# Reading a nanobody's grip on a four-helix bundle

The target is a four helix bundle protein from Cyclobacteriaceae. The binder is a nanobody, and its residues are numbered straight along the chain. Every structure and every outcome here is computed; nothing has been measured at the bench.

Target sequence: MGALAKLKKFAKAREKAYGMTGYLNGARAKAISKILLKADFFSQKSETVQLNAVLQLESEIILLLPHEESRFSKLRADMLELINTAKTKYHEKVSASGGNQHSLFQATAR

Starting nanobody: QVQLVEYGGGSVQAGGYLRLSCVASGSNGVIMNMGWYRQAPGKERELVASIFGDGSTIYADSVKGRFTISRDNAKNTVYLQMNSLKPEDTAVYYCAAVFLGNKPMLYWGQGTQVTVSS

Modelled complex:
């Protein structure tokens, strides 16, 4: 199972648990669902595309679940833990193939 | 050295409108995601609206249909059009942005006060 598929499965389980308590409602539940759909879509792409997608998803999580909203700190930590695991895995693959890590960020500017 | 500066806050009567803008400047990177949060006295900061790099948007349920977020990428500016304002919209409004980079970081503006009188 790819790292993005693990993120989707884990975050989906957390979304359900938090949504049932009113912890996530409306816009947040919808935004988390969009992240899950993106993770599923990108999990079928090349490893380079998956790395760029992981960085995109990380930035979306950071905006949607900022540290300043303490009530979401556990959900944020759980999602970012999966992101960090995926980033480490892809960095290891890029290093082993001799790739330039900096060039991966430039392709998603817009 | 990233800086976010909000403009357009002020006082209006209920039913009125305001347009906020937030200009982002900095030396290193492309803004991926931008948004607006607000914080009323005694409350936690809450999401108002976000606009993502792919152009998609989300809105808090309390502002849907009344507020519109948009951006001008050439100017690194995000806007919040606030229509049909209510006293419960009274808060300090904060611009938020995440820059694309090796270590994405969330940046905040200093906030601009919006006051809606009944």
């Amino acid at each position: 199972m790819g790292a993005l598929a693990k993120l989707k499965k884990f975050a989906k389980a957390r979304e359900k648990a938090y949504g049932m308590t009113g912890y996530l409602n409306g816009a947040r539940a919808k935004a988390i669902s969009k992240i899950l759909l993106k993770a599923d879509f990108f999990s079928q792409k090349s490893e380079t595309v998956q790395l760029n997608a992981v960085l995109q998803l990380e930035s979306e999580i950071i905006l949607l679940l900022p540290h300043e909203e303490s009530r979401f700190s556990k959900l944020r930590a759980d999602m970012l833990e999966l992101i960090n695991t995926a980033k480490t895995k892809y960095h290891e693959k890029v290093s082993a193939s001799g790739g330039n890590q900096h060039s991966l960020f430039q392709a998603t500017a817009r | 050295q990233v800086q976010l500066v909000e403009y357009g806050g002020g006082s209006v009567q209920a039913g009125g409108y305001l347009r906020l803008s937030c200009v982002a400047s900095g030396s290193n990177g492309v803004i991926m995601n931008m948004g607006w949060y607000r914080q009323a006295p005694g409350k936690e900061r809450e999401l108002v609206a976000s606009i993502f790099g792919d152009g998609s948007t989300i809105y808090a349920d309390s502002v849907k249909g009344r507020f519109t977020i948009s951006r001008d990428n050439a100017k690194n500016t995000v806007y919040l059009q606030m229509n049909s304002l209510k006293p419960e919209d009274t808060a300090v409004y904060y611009c938020a942005a995440v820059f694309l980079g090796n270590k994405p970081m969330l940046y905040w503006g200093q906030g601009t006060q919006v006051t809606v009188s009944s």

The site is mostly one helix face of the target, running from L55 to L64, with A27, R28 and A31 beside it and a loop around P66 and E68 at its edge. It mixes greasy residues (L55, I62, L63, L64) with polar and acidic ones (Q56, E58, S59, E60).

In the starting model, binder CDR1 residues M32 and N33 meet target Q56 and S59. In CDR2, F52 and I58 lie against L64, while D54 pairs with K38. In CDR3, V98 and L106 cover I62 and its neighbors. Framework residues Y37 and W108 reach P66. Each round edits the running best, which at first is this starting design.

## V30→W / D54→E

Problem: Kindly let me know what you would expect V30→W / D54→E, in CDR1 and CDR2, to do to the predicted strength of binding, if anything.

Solution: Probably nothing, so the running best stays. V30 only grazes target A109, and W30 finds no lasting contact. E54 keeps the salt bridge with target K38, though it also sits near the like-charged E60. The swap at 54 preserves the charge, which may be why little changes.

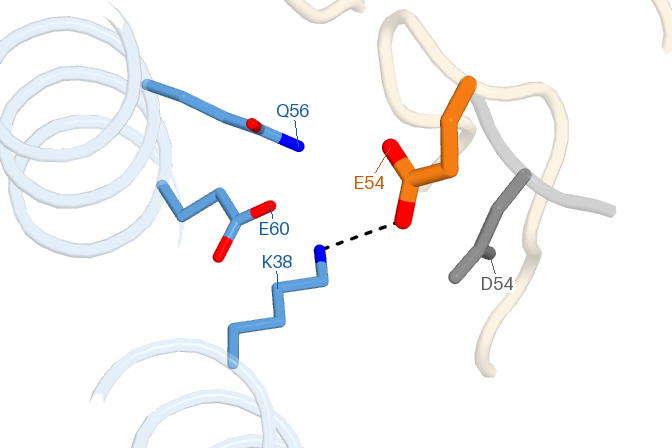
Close-up of D54→E, old side chain gray and new one orange, with target K38, Q56 and E60 in blue. The close-ups each come from a single predicted structure, whose polar contacts are dashed; some don't hold up in repeat predictions, and the text doesn't count them.

## G35→D / L106→F

Problem: Would it be possible for you to tell me how predicted binding shifts, if at all, with the G35→D / L106→F variant? G35 is in CDR1 and L106 in CDR3.

Solution: It shifts downward, by a large predicted margin, and the edits are dropped. G35 lies close to target L63, and L106 covers I62 and P66. The variant's model is too uncertain to read new contacts. Added bulk at either position may be hard to fit, but the pair cannot be separated.

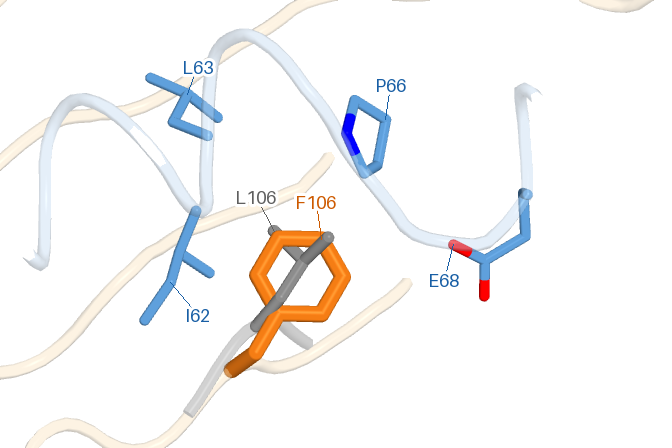
Close-up of L106→F, laid onto the earlier design's pose, with target I62, L63, P66 and E68.

## V98→L

Problem: Does the V98→L variant, a single edit in CDR3, weaken or strengthen the modelled association of the binder with the target?

Solution: It weakens it, and the predicted loss is large; V98 stays. The valine rests on target S59, I62 and L63. With leucine, no trustworthy placement emerges. Both side chains are greasy, so the likelier trouble is size: leucine is slightly larger, and the space may be tight.

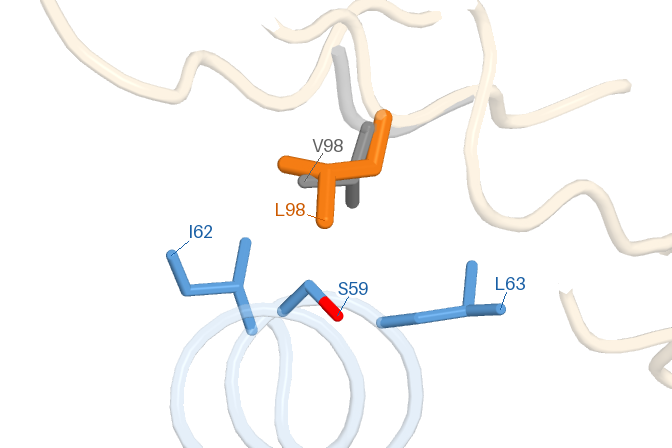
Close-up of V98→L, with target S59, I62 and L63.

## P104→I

Problem: Is the P104→I variant, again one edit in CDR3, predicted to be a stronger or weaker binder than the running best?

Solution: Stronger, by prediction, and I104 joins the running best. P104 touches only target E58, whereas I104 lies against L55, E58, S59 and I62. Binder M32 also gains S59, while N33 loses L63 and E44 loses its hydrogen bond to S70. The larger greasy side chain probably pays by covering more of the helix.

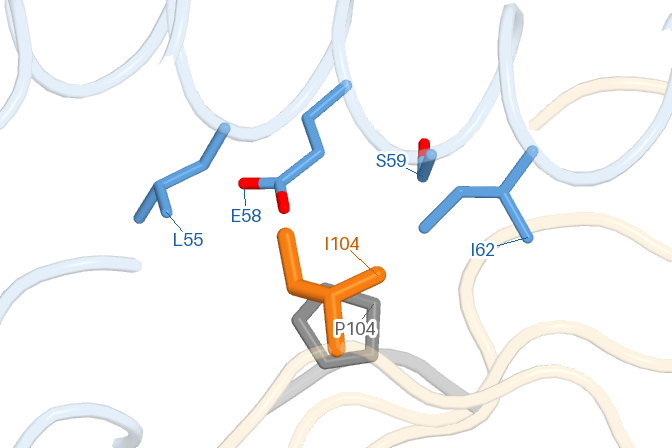
Close-up of P104→I, with target L55, E58, S59 and I62.

## F52→V / D54→H / L100→I

Problem: If F52→V / D54→H / L100→I, two edits in CDR2 and one in CDR3, were the only difference from the running best, would predicted binding remain the same?

Solution: No, it would be expected to decrease, so none is kept. F52 spans target E60 and L64; V52 keeps only E60. D54, now near E60, gives way to a histidine without steady contact. At 100, contact moves from target F105 to L104 and T108. Losing the greasy contact with L64 may hurt, but the three edits arrive together.

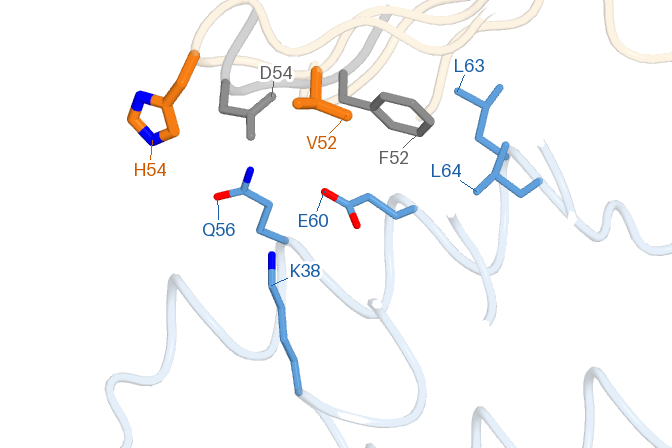
Close-up of F52→V / D54→H, with target K38, Q56, E60, L63 and L64.

## G35→V / I104→P

Problem: Kindly let me know what you would expect G35→V / I104→P to do to the predicted strength of binding, if anything. The second edit restores the starting residue.

Solution: Probably weaken it, and severely; both are rejected. I104's contacts with target L55, E58, S59 and I62 are at stake, and the new model cannot be trusted to show what replaces them. This variant is simply the starting design plus V35. Since the starting design has a readable pose, V35 is the likely reason it is lost, perhaps through bulk beside L63.

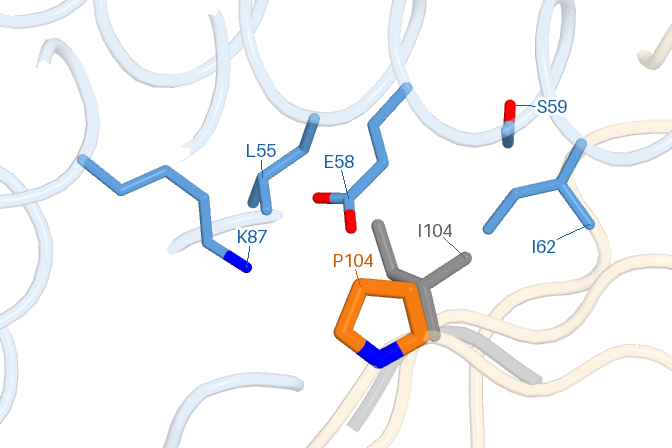
Close-up of I104→P, laid onto the earlier design's pose, with target L55, E58, S59, I62 and K87.

## G29→R / M34→I

Problem: Would it be possible for you to tell me how predicted binding shifts, if at all, with the G29→R / M34→I variant, both edits in CDR1?

Solution: It shifts far downward in the predictions, and the running best is unchanged. G29 has no steady contact with the target, and M34 merely grazes L63. The variant yields no dependable pose. These slight contacts do not explain so large a loss, nor show which edit causes it.

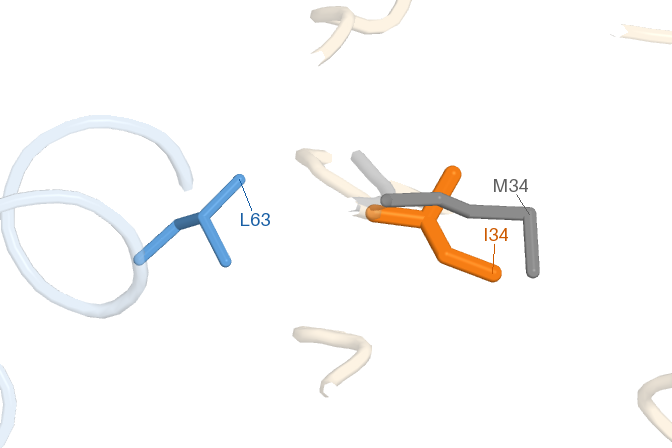
Close-up of M34→I, laid onto the earlier design's pose, with target L63.

## N33→Y / D54→S / L106→T

Problem: Does the N33→Y / D54→S / L106→T variant, with one edit in each CDR, weaken or strengthen the predicted association?

Solution: It weakens it greatly, by prediction, and is set aside. N33 hydrogen-bonds to target S59, both side chain and backbone; D54 sits near E60; L106 covers I62 and P66. What replaces these contacts is unclear, as the model is unreliable. Putting a smaller, polar threonine over greasy residues is one plausible cost among three edits.

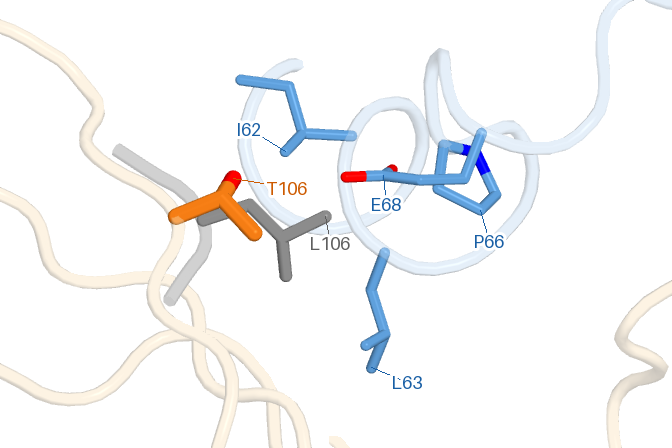
Close-up of L106→T, laid onto the earlier design's pose, with target I62, L63, P66 and E68.

## M32→N / M34→G / G53→R

Problem: Is the M32→N / M34→G / G53→R variant, with two edits in CDR1 and one in CDR2, predicted to be a stronger or weaker binder than the running best?

Solution: Stronger, according to the predictions, and all three edits are carried forward. M32 lies against target L55, Q56 and S59; N32 instead hydrogen-bonds to Q56 and S59. G34 still grazes L63, and R53 gains contact with Q56. Nearby, N33 trades its bond to the S59 backbone for one to Q56 and regains L63. A polar amide suits polar Q56 and S59, though no single edit can claim the gain.

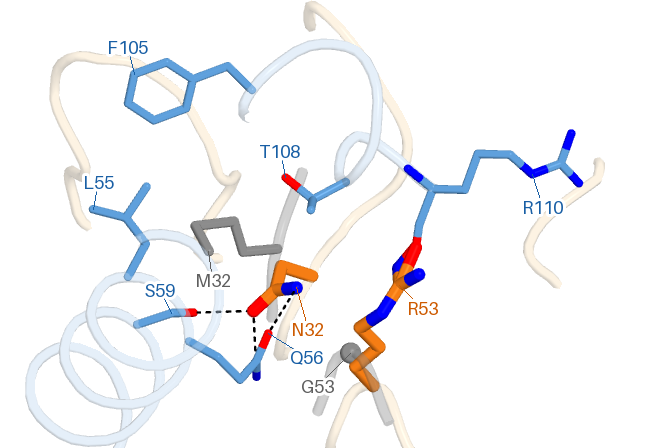
Close-up of M32→N / G53→R, with target L55, Q56, S59, F105, T108 and R110.

## N32→L / L106→W

Problem: If N32→L / L106→W, in CDR1 and CDR3, were the only difference from the running best, would predicted binding remain the same?

Solution: No, it would be expected to decrease sharply, so N32 and L106 remain. N32 hydrogen-bonds to target Q56 and S59, and L106 covers I62, L63 and P66. The new pose is too doubtful to interpret. Leucine cannot make N32's hydrogen bonds, but greasy M32 was workable earlier, so that is probably not the whole story.

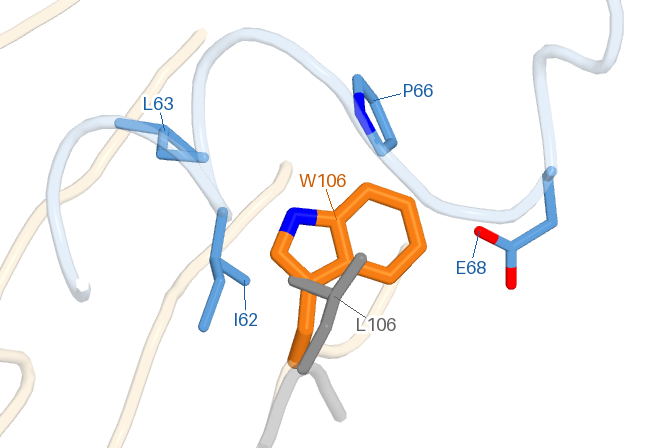
Close-up of L106→W, with target I62, L63, P66 and E68.

## N102→G / L106→V

Problem: Kindly let me know what you would expect N102→G / L106→V, both in CDR3, to do to the predicted strength of binding, if anything.

Solution: Probably nothing, and the running best stands. Position 102 has no steady target contact before or after. V106 keeps I62 but gives up L63 and P66; V98 gains I62, while N33 and I104 lose some contacts. Valine is smaller but still greasy, which may be enough here.

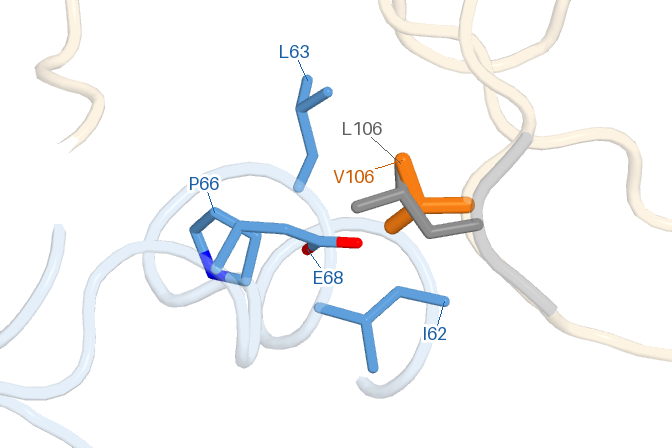
Close-up of L106→V, with target I62, L63, P66 and E68.

## F52→W

Problem: Would it be possible for you to tell me how predicted binding shifts, if at all, with the F52→W variant, a lone edit in CDR2?

Solution: It shifts downward, by prediction, and F52 stays. W52 keeps target E60 and L64 and adds A31, K34, I35 and K38. Yet N33 loses its hydrogen bond to Q56, and R53 loses its contact there. The larger ring system may gain its own contacts at its neighbors' expense.

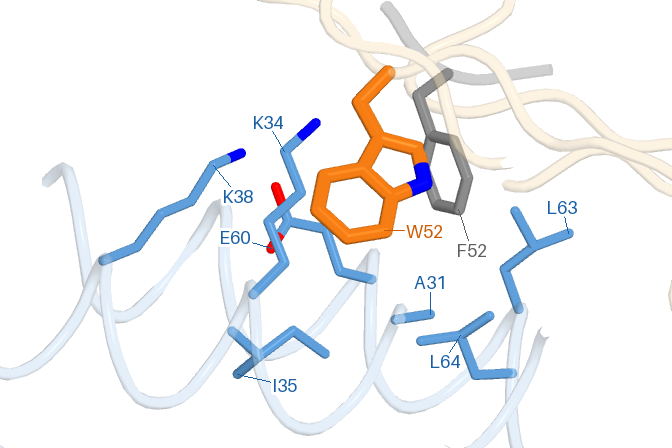
Close-up of F52→W, with target A31, K34, I35, K38, E60, L63 and L64.

## N33→D / N102→R

Problem: Does the N33→D / N102→R variant, in CDR1 and CDR3, weaken or strengthen the predicted association?

Solution: It strengthens it, by prediction, and both edits enter the running best. D33 keeps the hydrogen bonds to target Q56 and S59 and adds one to the E60 backbone, despite lying near E60's like charge. It gives up L63. R102, like N102, has no steady contact. The added hydrogen bond may outweigh the repulsion, but R102's share is unknown.

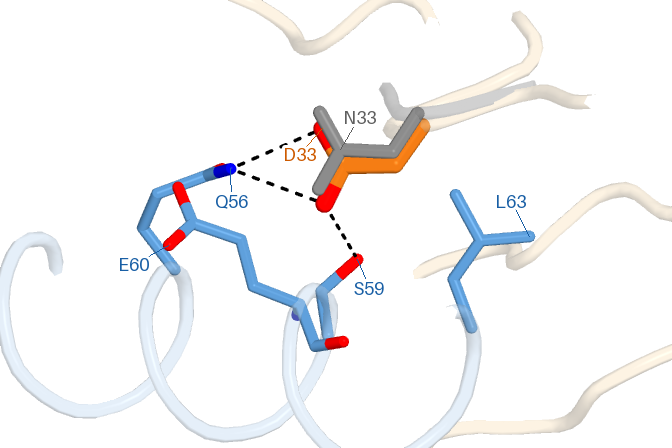
Close-up of N33→D, with target Q56, S59, E60 and L63.

## G35→P / R53→Y

Problem: Is the G35→P / R53→Y variant, in CDR1 and CDR2, predicted to be a stronger or weaker binder than the running best?

Solution: Weaker, by a wide predicted margin, so both edits are refused. G35 sits near target L63 and R53 brushes Q56; afterward neither position holds steady contact, and the binder settles in a different pose. Proline is bulkier and stiffer than glycine, a possible cause, though Y53 arrives with it.

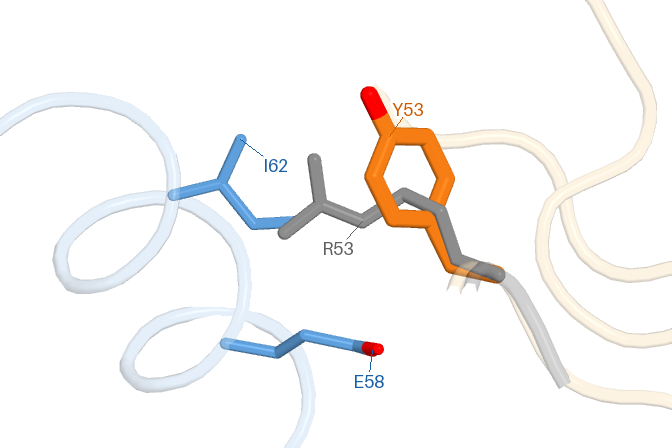
Close-up of R53→Y, with the old binder laid onto the new pose and target E58 and I62 drawn.

## L100→R

Problem: If L100→R, in CDR3, were the only difference from the running best, would predicted binding remain the same?

Solution: Yes, it would be expected to remain about the same, and L100 is retained. L100 only brushes target L55 and S59, and R100 holds nothing steadily. L106 gains L63, while D33, V98 and I104 each lose a contact. With so little resting on this side chain, even a change to positive charge may matter little.

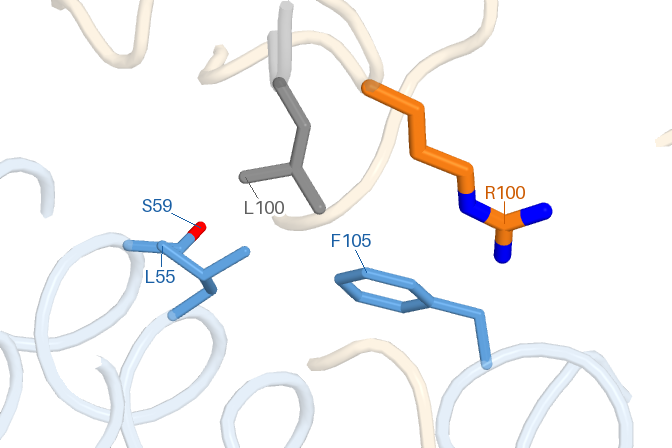
Close-up of L100→R, with target L55, S59 and F105.

## I58→L / L100→R / I104→F

Problem: Kindly let me know what you would expect I58→L / L100→R / I104→F, one edit in CDR2 and two in CDR3, to do to the predicted strength of binding, if anything.

Solution: Probably nothing, so the running best is kept. L58 holds target L64 and adds A27 and A31. R100 still brushes L55. F104 keeps L55 and E58, swapping I62 for S59. Positions 58 and 104 both stay greasy, which may explain the level result.

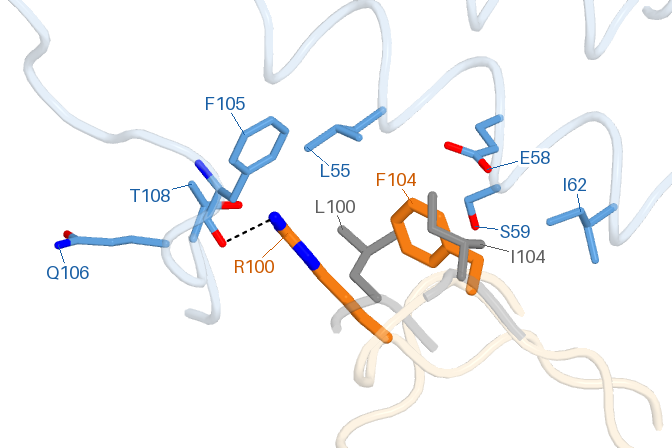
Close-up of I104→F / L100→R, with target L55, E58, S59, I62, F105, Q106 and T108.

## D33→N / G34→Y / Y59→T

Problem: Would it be possible for you to tell me how predicted binding shifts, if at all, with the D33→N / G34→Y / Y59→T variant, two edits in CDR1 and one in CDR2?

Solution: It shifts downward in the predictions, and D33, G34 and Y59 stay. N33 gives up the bonds to target Q56, the S59 side chain and the E60 backbone, keeping one to the S59 backbone and regaining L63. Y34 still grazes L63, and T59 still grazes A27. Fewer hydrogen bonds at 33 may contribute, though the edits are not separated.

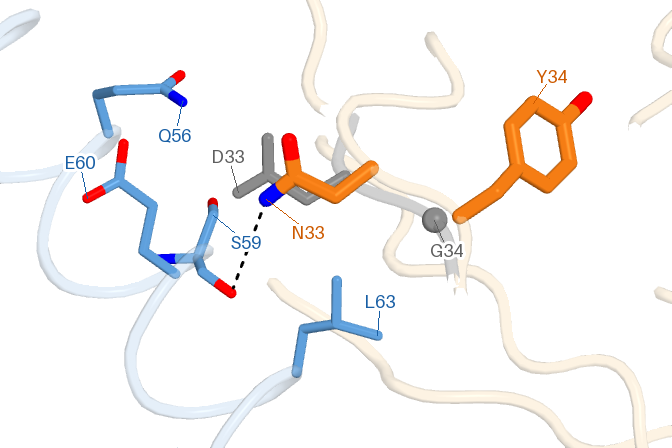
Close-up of D33→N / G34→Y, with target Q56, S59, E60 and L63.

## G35→L / F52→K / R53→L

Problem: Does the G35→L / F52→K / R53→L variant, in CDR1 and CDR2, weaken or strengthen the predicted association?

Solution: It weakens it, with a large predicted drop, and nothing is carried forward. G35 is close to target L63, F52 covers E60 and L64, and R53 brushes Q56. The new model gives no reliable contacts. Bulk at 35 is a plausible culprit, but the other two edits could also contribute.

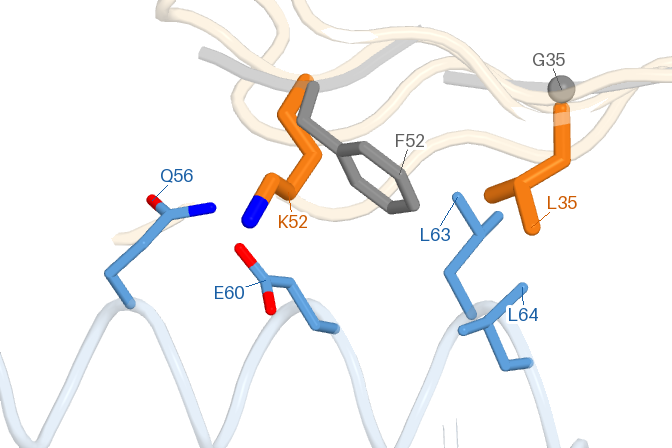
Close-up of F52→K / G35→L, laid onto the earlier design's pose, with target Q56, E60, L63 and L64.

## G34→A / S50→R / A96→I

Problem: Is the G34→A / S50→R / A96→I variant, with one edit in each CDR, predicted to be a stronger or weaker binder than the running best?

Solution: Weaker, and by far, in the predictions; the running best holds. All three original residues lie lightly against target L63, with S50 also near L64. No confident arrangement replaces them. Larger side chains may crowd this spot, but which edit does the damage is unknown.

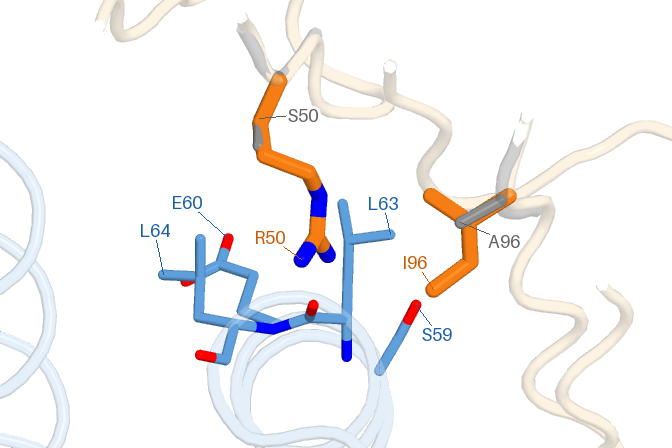
Close-up of S50→R / A96→I, laid onto the earlier design's pose, with target S59, E60, L63 and L64.

## The overall best

The best design is the one from the N33→D / N102→R round, which also carries I104, N32, G34 and R53. It is predicted to bind far better than the starting design, with moderate confidence in its modelled interface.

Final nanobody: QVQLVEYGGGSVQAGGYLRLSCVASGSNGVINDGGWYRQAPGKERELVASIFRDGSTIYADSVKGRFTISRDNAKNTVYLQMNSLKPEDTAVYYCAAVFLGRKIMLYWGQGTQVTVSS

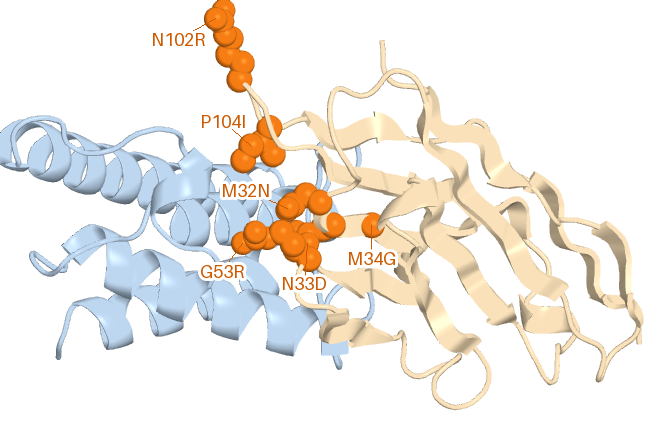
The whole final complex, target pale blue and binder pale orange, with side chains that differ from the start as orange spheres.

## What this target wants from a binder

The predictions favor a greasy CDR3 over the target's L55, I62 and L63. Position 98 wants valine, since leucine alone is costly. Position 104 favors isoleucine, with phenylalanine apparently tolerable. Position 106 accepts leucine or valine; phenylalanine, tryptophan and threonine all appear in failing combinations.

In CDR1, the predictions favor small polar side chains that hydrogen-bond to Q56 and S59: N32 and D33, each supported only by grouped edits. G35 should stay glycine, as every replacement tried coincides with a large predicted loss. In CDR2, phenylalanine at 52 suits E60 and L64 better than tryptophan, and probably better than valine or lysine. Position 58 can be isoleucine or leucine.

Bulk near L63, at 50 or 96, looks risky, though untested singly. Position 100 tolerates arginine, and 102 makes no steady contact. Framework Y37, L47 and W108 also line the interface, and E44 pairs with R71 in the final model, but none of them is ever edited, so their importance remains an inference.